# Nanobody changes at a thioesterase interface

The target is a YbgC/FadM family acyl-CoA thioesterase from Pseudomonadota.

Target sequence: MPIRVYYEDTDLSGVVYHANYLRFMERARTEFFRLAGVTKMADLESEEPTAWAIREVRASYLKPARVDDTLTVKTTLVAISGARIEAVQKIYAGDNLLMEGWIQACIITLKGQPRRLPQSLRDLLTPFLVETDT

Starting nanobody, numbered sequentially along the chain: QVQLQESGGGLVQPGGSLRLSCAASGDISSIDSMGWYRQSPGKQRELVATISSYNFILHVYSVKGRFTISRENAKNAWYLQMNSLKPEDTGVYYCHALDKSGGESWGQGTQVTVSS

A model of the two together, with the target as the first chain:
Amino acid sequence: MPIRVYYEDTDLSGVVYHANYLRFMERARTEFFRLAGVTKMADLESEEPTAWAIREVRASYLKPARVDDTLTVKTTLVAISGARIEAVQKIYAGDNLLMEGWIQACIITLKGQPRRLPQSLRDLLTPFLVETDT
Amino acid sequence: QVQLQESGGGLVQPGGSLRLSCAASGDISSIDSMGWYRQSPGKQRELVATISSYNFILHVYSVKGRFTISRENAKNAWYLQMNSLKPEDTGVYYCHALDKSGGESWGQGTQVTVSS
Repeated sequence: MPIRVYYEDTDLSGVVYHANYLRFMERARTEFFRLAGVTKMADLESEEPTAWAIREVRASYLKPARVDDTLTVKTTLVAISGARIEAVQKIYAGDNLLMEGWIQACIITLKGQPRRLPQSLRDLLTPFLVETDT
Repeated sequence: QVQLQESGGGLVQPGGSLRLSCAASGDISSIDSMGWYRQSPGKQRELVATISSYNFILHVYSVKGRFTISRENAKNAWYLQMNSLKPEDTGVYYCHALDKSGGESWGQGTQVTVSS
């Protein structure tokens, strides 16, 4: 996922404010799901409305990004369970690793209760799941 | 409306290569993403690779490192370079376009057969 760094993404030091890396990661995940065939980020029309939520993020900020940098967000789907999806996301400028993260996402009701992943969703995403031995 | 036509399928030995082409005509500016799907005999059509209008590229894990989706803007064409082909890659390959309103267009399909 290509991303250009704008002035609004930086602070006065000229480097990307750390929270904006999470916004870049979110854009990359949204596009990943859309291209995989996930057409709705929320199911608000059913009897039990649901939406995606991020349950946990772990991030390591290794090197700064600056205005006019062109970044690449690489998303790797590493686990799908009955209730959760886990991805590793890495942000590069050229060959330089700037940031790496791990995220855990789930589906919740509008009252915040977790729900299992629908089988149709698991079927769409499983082809992208990295293979593991056994 | 977008019309899609695939070409480049054929019979190839295991380990061989093929390059599939998809030519688009009609309202090309409406295309939001292009994809390649395949259907093996007796199975459901499955996604192989997609490319967005912003050059965001996905490959399913089973073809990652072997297949490459690409585009040629000057010809309004999309490609699937298939290397290190396996018998499991045998099937009919379809070009797919998703427009900005969520409408879908499909090509007629091209047969790929990988056998010794």

All structures here are computed, and the effects on binding are estimates drawn from them that no experiment has checked.

## CDR2 and the charge in CDR1

How does T50L+L58A, in the binder's CDR2, compare with the starting design, the first reference?

Prediction: It ranks far worse. In the reference, binder T50 rests against target L35, and binder L58 against target F32, L35 and F128. The variant cannot be placed reliably on the target. Alanine may leave that hydrophobic patch poorly covered, but the effects of the two changes cannot be separated.

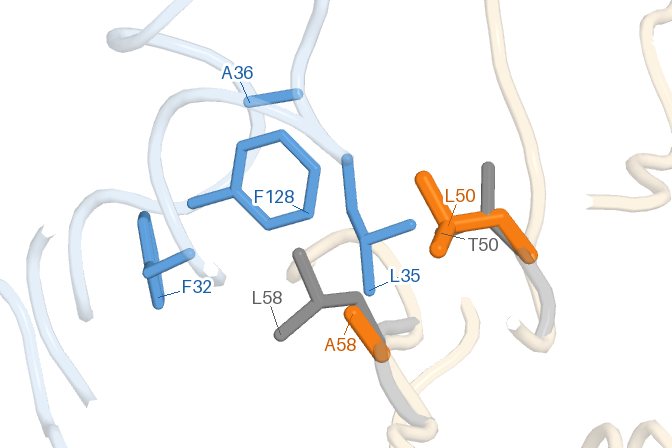
T50L+L58A overlaid on the reference's pose near target F32, L35, A36 and F128, with old side chains gray, new ones orange and target residues blue. Here and below, any dashes link polar atoms that lie close in one sampled model; the text follows the consensus of the predictions, so the two can differ.

What does D32N do in the binder's CDR1?

Prediction: It is predicted to diminish binding sharply. Binder D32 forms a salt bridge with target R34, whereas the variant has no dependable binding mode. Asparagine is similar in size but neutral, which suggests that the negative charge matters.

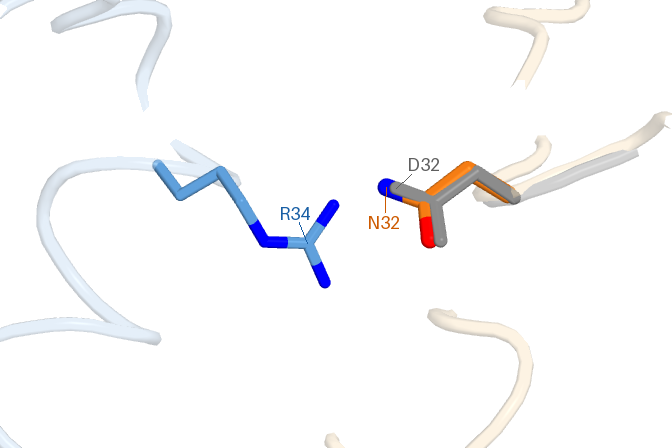
D32N overlaid on the reference's pose beside target R34.

How does the binder fare with S52T in CDR2?

Prediction: It ranks about level with the reference, which is kept. Serine and threonine both lie against target L35, so the added methyl group seems to fit without offering an advantage.

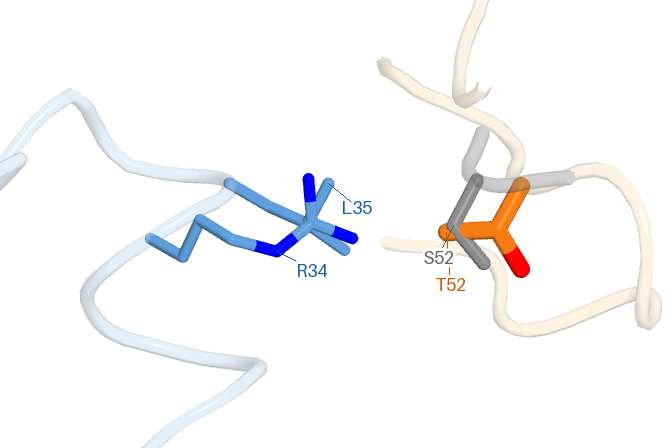
S52T with target R34 and L35.

## The CDR2 face

What follows from F56V in the binder's CDR2?

Prediction: The variant scores far below the reference. The ring of binder F56 contacts target M1, E31, F32 and L35, and with valine the model finds no convincing complex. A short, branched side chain probably cannot span that surface.

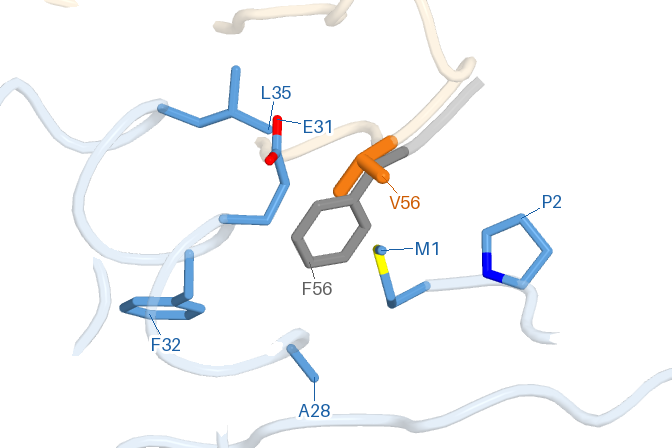
F56V with target M1, A28, E31, F32 and L35.

Where does L58Y, further along the binder's CDR2, leave the design?

Prediction: It is much less likely to bind, by the model. Binder L58 fits against target F32, L35 and F128, but the tyrosine variant's placement is uncertain. A rigid ring with a polar tip may be too bulky for the space that leucine fills.

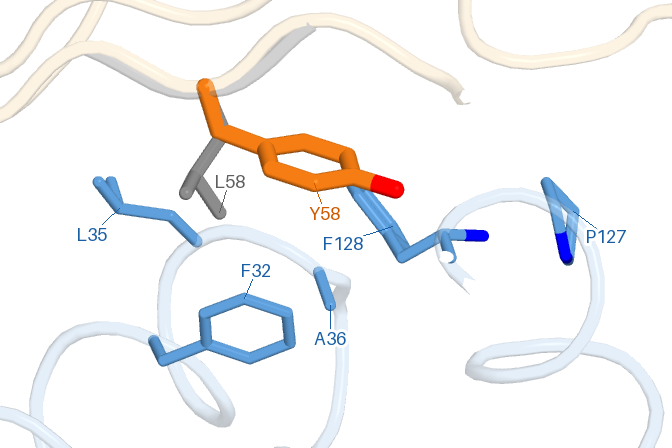
L58Y overlaid on the reference's pose near target F32, L35 and F128.

What is the effect of F56R in the binder?

Prediction: The variant is predicted to bind far more weakly. No reliable arrangement replaces the phenylalanine's contacts with target M1, E31, F32 and L35. Arginine could in principle pair with target E31, but a flexible, charged chain appears to be a poor substitute for a ring on this largely nonpolar surface.

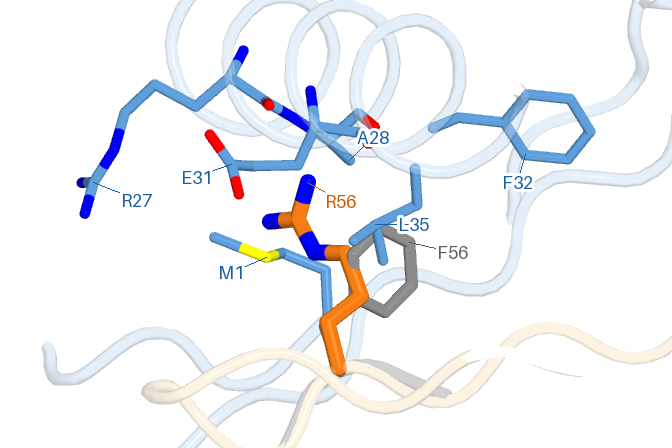
F56R overlaid on the reference's pose near target M1, E31, F32 and L35.

And how does the binder respond to F56L?

Prediction: It ranks far worse. Leucine keeps the position hydrophobic, yet the model again cannot settle on a complex. Together with the valine and arginine results, this suggests that the surface around target M1, F32 and L35 calls for a broad, flat side chain.

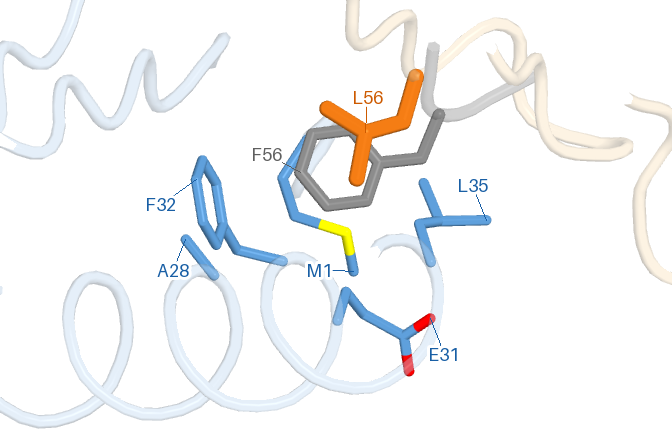
F56L with target M1, E31, F32 and L35.

What happens when the binder's CDR2 carries S52Y+H59Y?

Prediction: The pair is predicted to diminish binding greatly. In the reference, binder S52 sits against target L35, while binder H59 only grazes target F128. The variant has no trustworthy placement. Crowding near target L35 is plausible, though this pair alone cannot show which tyrosine is responsible.

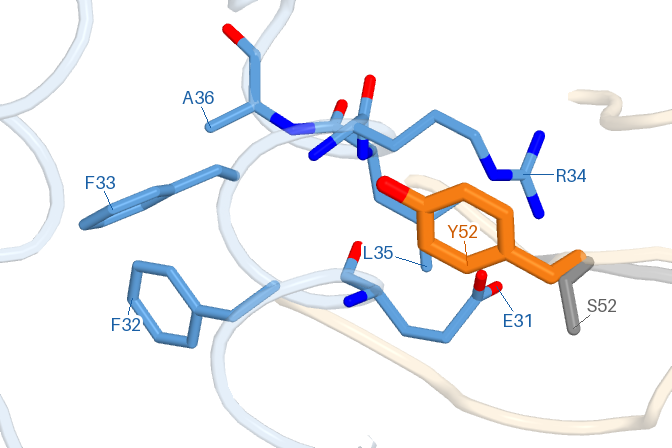
S52Y from this variant, overlaid on the reference's pose near target E31, R34 and L35.

## Around target L35 and R34

How does T50I in the binder's CDR2 compare with the reference?

Prediction: It ranks better and becomes the new reference. Binder T50 packs against target L35, whereas I50 makes only glancing contact with it, so added packing does not explain the gain. Isoleucine keeps threonine's branching near the backbone but drops the hydroxyl, which may suit these nonpolar surroundings.

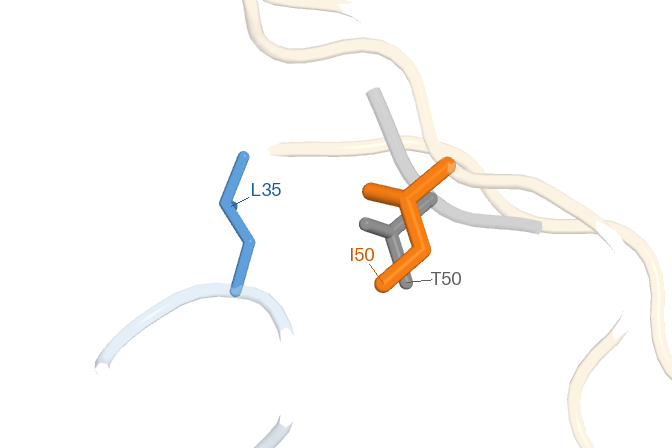
T50I with target L35.

With I50 in place, what does D32R do to the binder?

Prediction: The variant is far less likely to bind, by the model. The acid that pairs with target R34 is gone, and no credible complex emerges. Arginine would be expected to repel that residue. Since neutral asparagine also ranks far worse, losing the negative charge may be explanation enough.

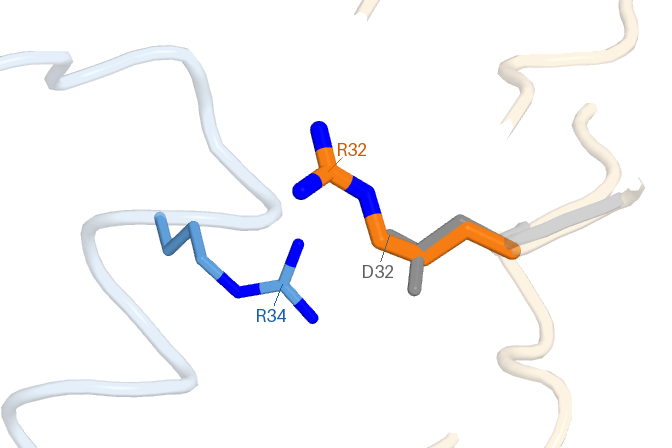
D32R overlaid on the reference's pose beside target R34.

How does S52P+F56L fare in the binder's CDR2?

Prediction: It scores far below the reference. Binder S52 and F56 both contact target L35 in the reference, with the ring also reaching target M1, E31 and F32. The variant's position is unresolved. Proline could distort the loop, but F56L alone is very costly in the starting design, so little can be concluded about proline.

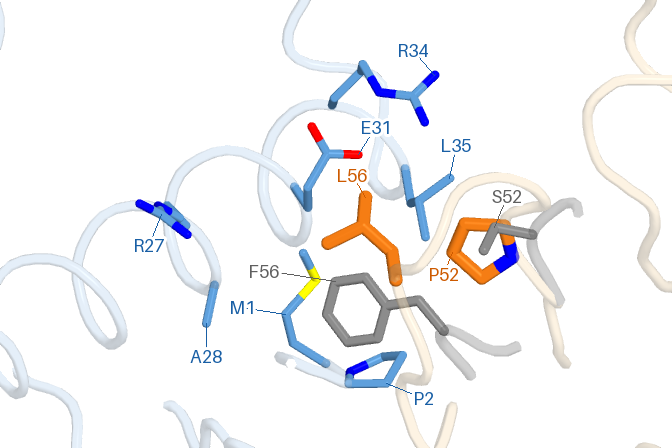
S52P+F56L overlaid on the reference's pose near target M1, E31, R34 and L35.

What does S52Y do to the binder on its own?

Prediction: The variant is predicted to bind much more weakly. Serine fits against target L35, while tyrosine leaves the model without a reliable complex. Given that threonine is tolerated, the likely problem is size. This change could also account for the S52Y+H59Y result, leaving the effect of H59Y unknown.

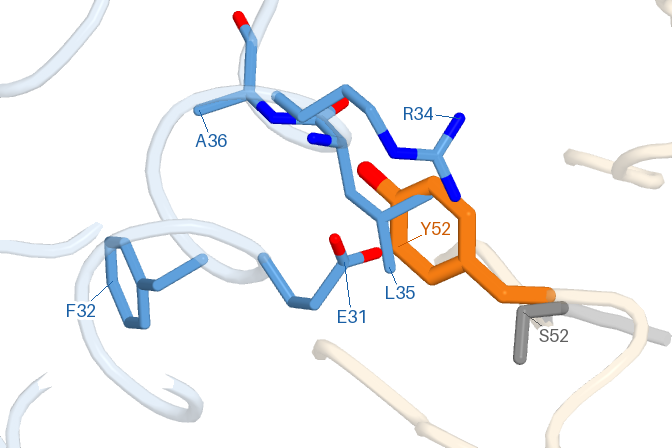
S52Y overlaid on the reference's pose near target E31, R34 and L35.

How does the binder rank with F56Y?

Prediction: It scores above the reference and replaces it, so I50 and Y56 are both carried forward. Tyrosine covers the same target residues as phenylalanine: M1, E31, F32 and L35. Keeping the ring probably preserves the packing that valine, leucine and arginine cannot supply. The unchanged contacts do not reveal why the hydroxyl helps.

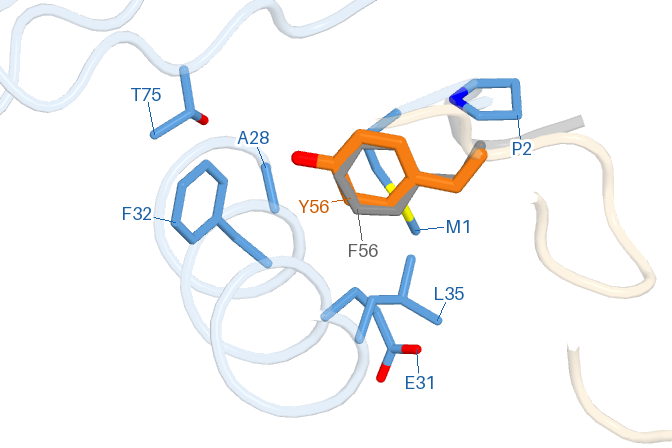
F56Y with target M1, A28, E31, F32 and L35.

## The loops around target E31 and L35

What is the outcome of S33Y in the binder's CDR1?

Prediction: It ranks far worse. Binder S33 only brushes target L35, while Y33 packs against it and forms a hydrogen bond to target E31. Meanwhile, binder S52 loses its contact with target L35. The ring may disturb its neighbor's fit in this variant, and new contacts evidently do not guarantee a better rank.

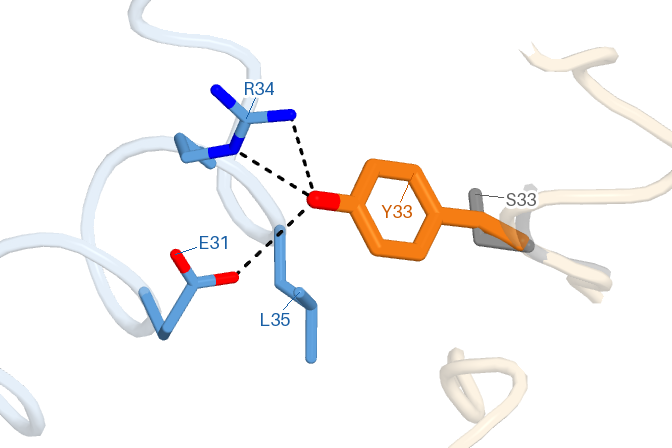
S33Y with target E31, R34 and L35.

What does Y54F do in the binder's CDR2?

Prediction: It is predicted to diminish binding. Both rings lie against target M1, P2 and E31, but only tyrosine can make the hydrogen bond to target E31. With the packing retained, the loss of that bond is the likely cause.

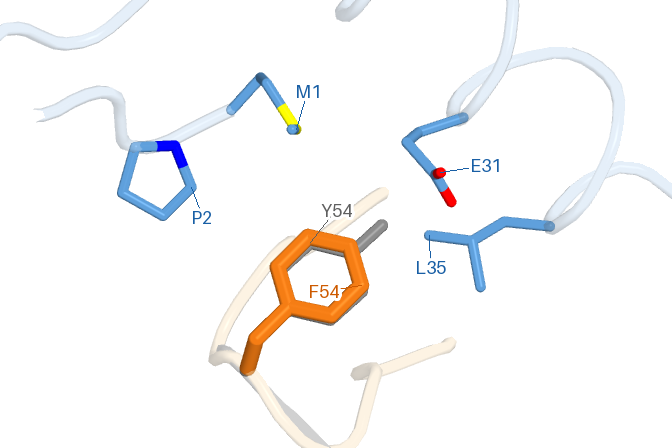
Y54F with target M1, P2, E31 and L35.

How does the binder fare with S33Y+L98K, spanning CDR1 and CDR3?

Prediction: It is more likely to bind, by the model, and becomes the reference with both changes kept. Binder Y33 packs against target L35, which serine scarcely reaches. This time it makes no hydrogen bond to target E31, and binder S52 keeps its contact. Neither leucine nor lysine at binder position 98 touches the target consistently.

Because S33Y alone ranks far worse against the same reference, L98K makes the difference in this setting, perhaps by influencing how the ring sits. The contacts do not establish a mechanism, and L98K is not tested alone.

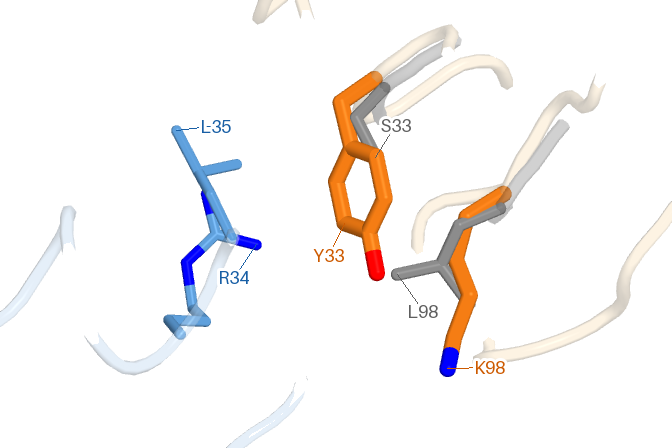
S33Y+L98K with target R34 and L35.

What comes of I50T+Y56S in the binder's CDR2?

Prediction: The variant scores far below the reference, which stands. In that reference, binder I50 packs against target L35, and binder Y56 contacts target M1, A28, E31, F32 and L35, with a hydrogen bond to the A28 backbone. Binder S56 reaches only target M1 and E31, while binder T50 keeps the contact with target L35 and adds a hydrogen bond to its backbone.

The interface also shifts elsewhere. Binder Y33 now touches target R34, binder L58 touches target A36, and binder S52 trades packing on target L35 for a hydrogen bond to target E31. The salt bridge from binder D32 and the hydrogen bond from binder Y54 both disappear. Losing the ring is a plausible main cause, although the paired changes leave that unproven.

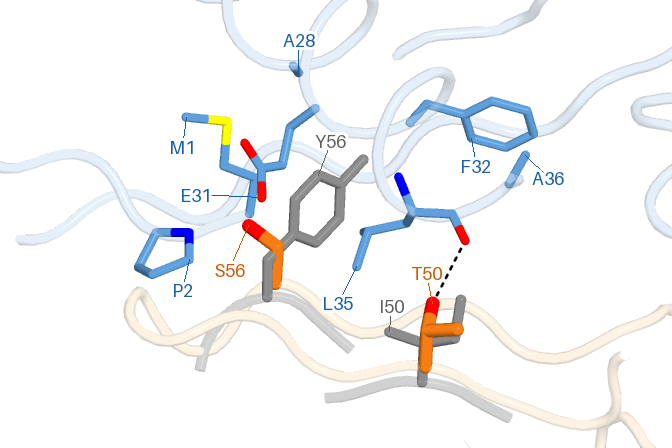
I50T+Y56S with target M1, A28, E31, F32 and L35.

## What the target asks of a binder

The best design carries S33Y+T50I+F56Y+L98K. It ranks far better than the starting nanobody, and its interface is predicted with confidence.

Final sequence: QVQLQESGGGLVQPGGSLRLSCAASGDISSIDYMGWYRQSPGKQRELVAIISSYNYILHVYSVKGRFTISRENAKNAWYLQMNSLKPEDTGVYYCHAKDKSGGESWGQGTQVTVSS

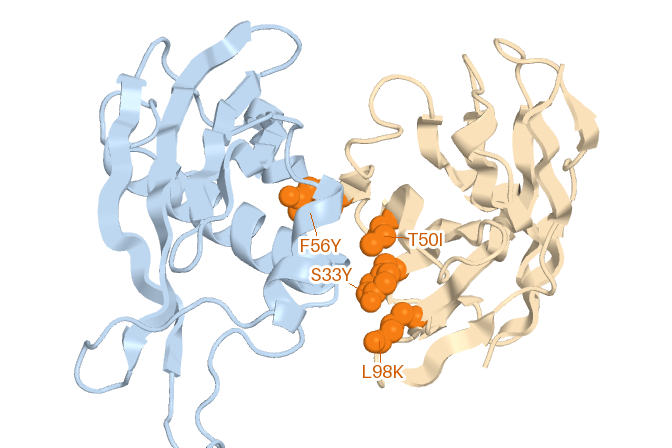
The whole final complex, with the target pale blue, the binder pale orange and side chains that differ from the start as orange spheres.

The predictions favor a binder that covers the hydrophobic patch formed by target F32, L35 and F128, largely through CDR2. That means an aromatic ring at binder position 56, preferably tyrosine, with leucine at 58, isoleucine over threonine at 50, and a small serine or threonine at 52. Tyrosine at binder position 33 adds packing on target L35, but is favored only alongside binder K98.

Beside that patch, the predictions favor two polar links: binder D32 pairing with target R34, and binder Y54 donating a hydrogen bond to target E31. The framework extends the modeled interface. Binder L47, V60 and Y61 contact the target stretch from P127 to E131, including a backbone hydrogen bond between binder Y61 and target P127, though no variant tests these positions.

The changes to avoid in the binder, by these predictions, are removing the negative charge at 32, dropping the hydroxyl at 54, giving up the ring at 56, and placing a bulky tyrosine at 52 or 58.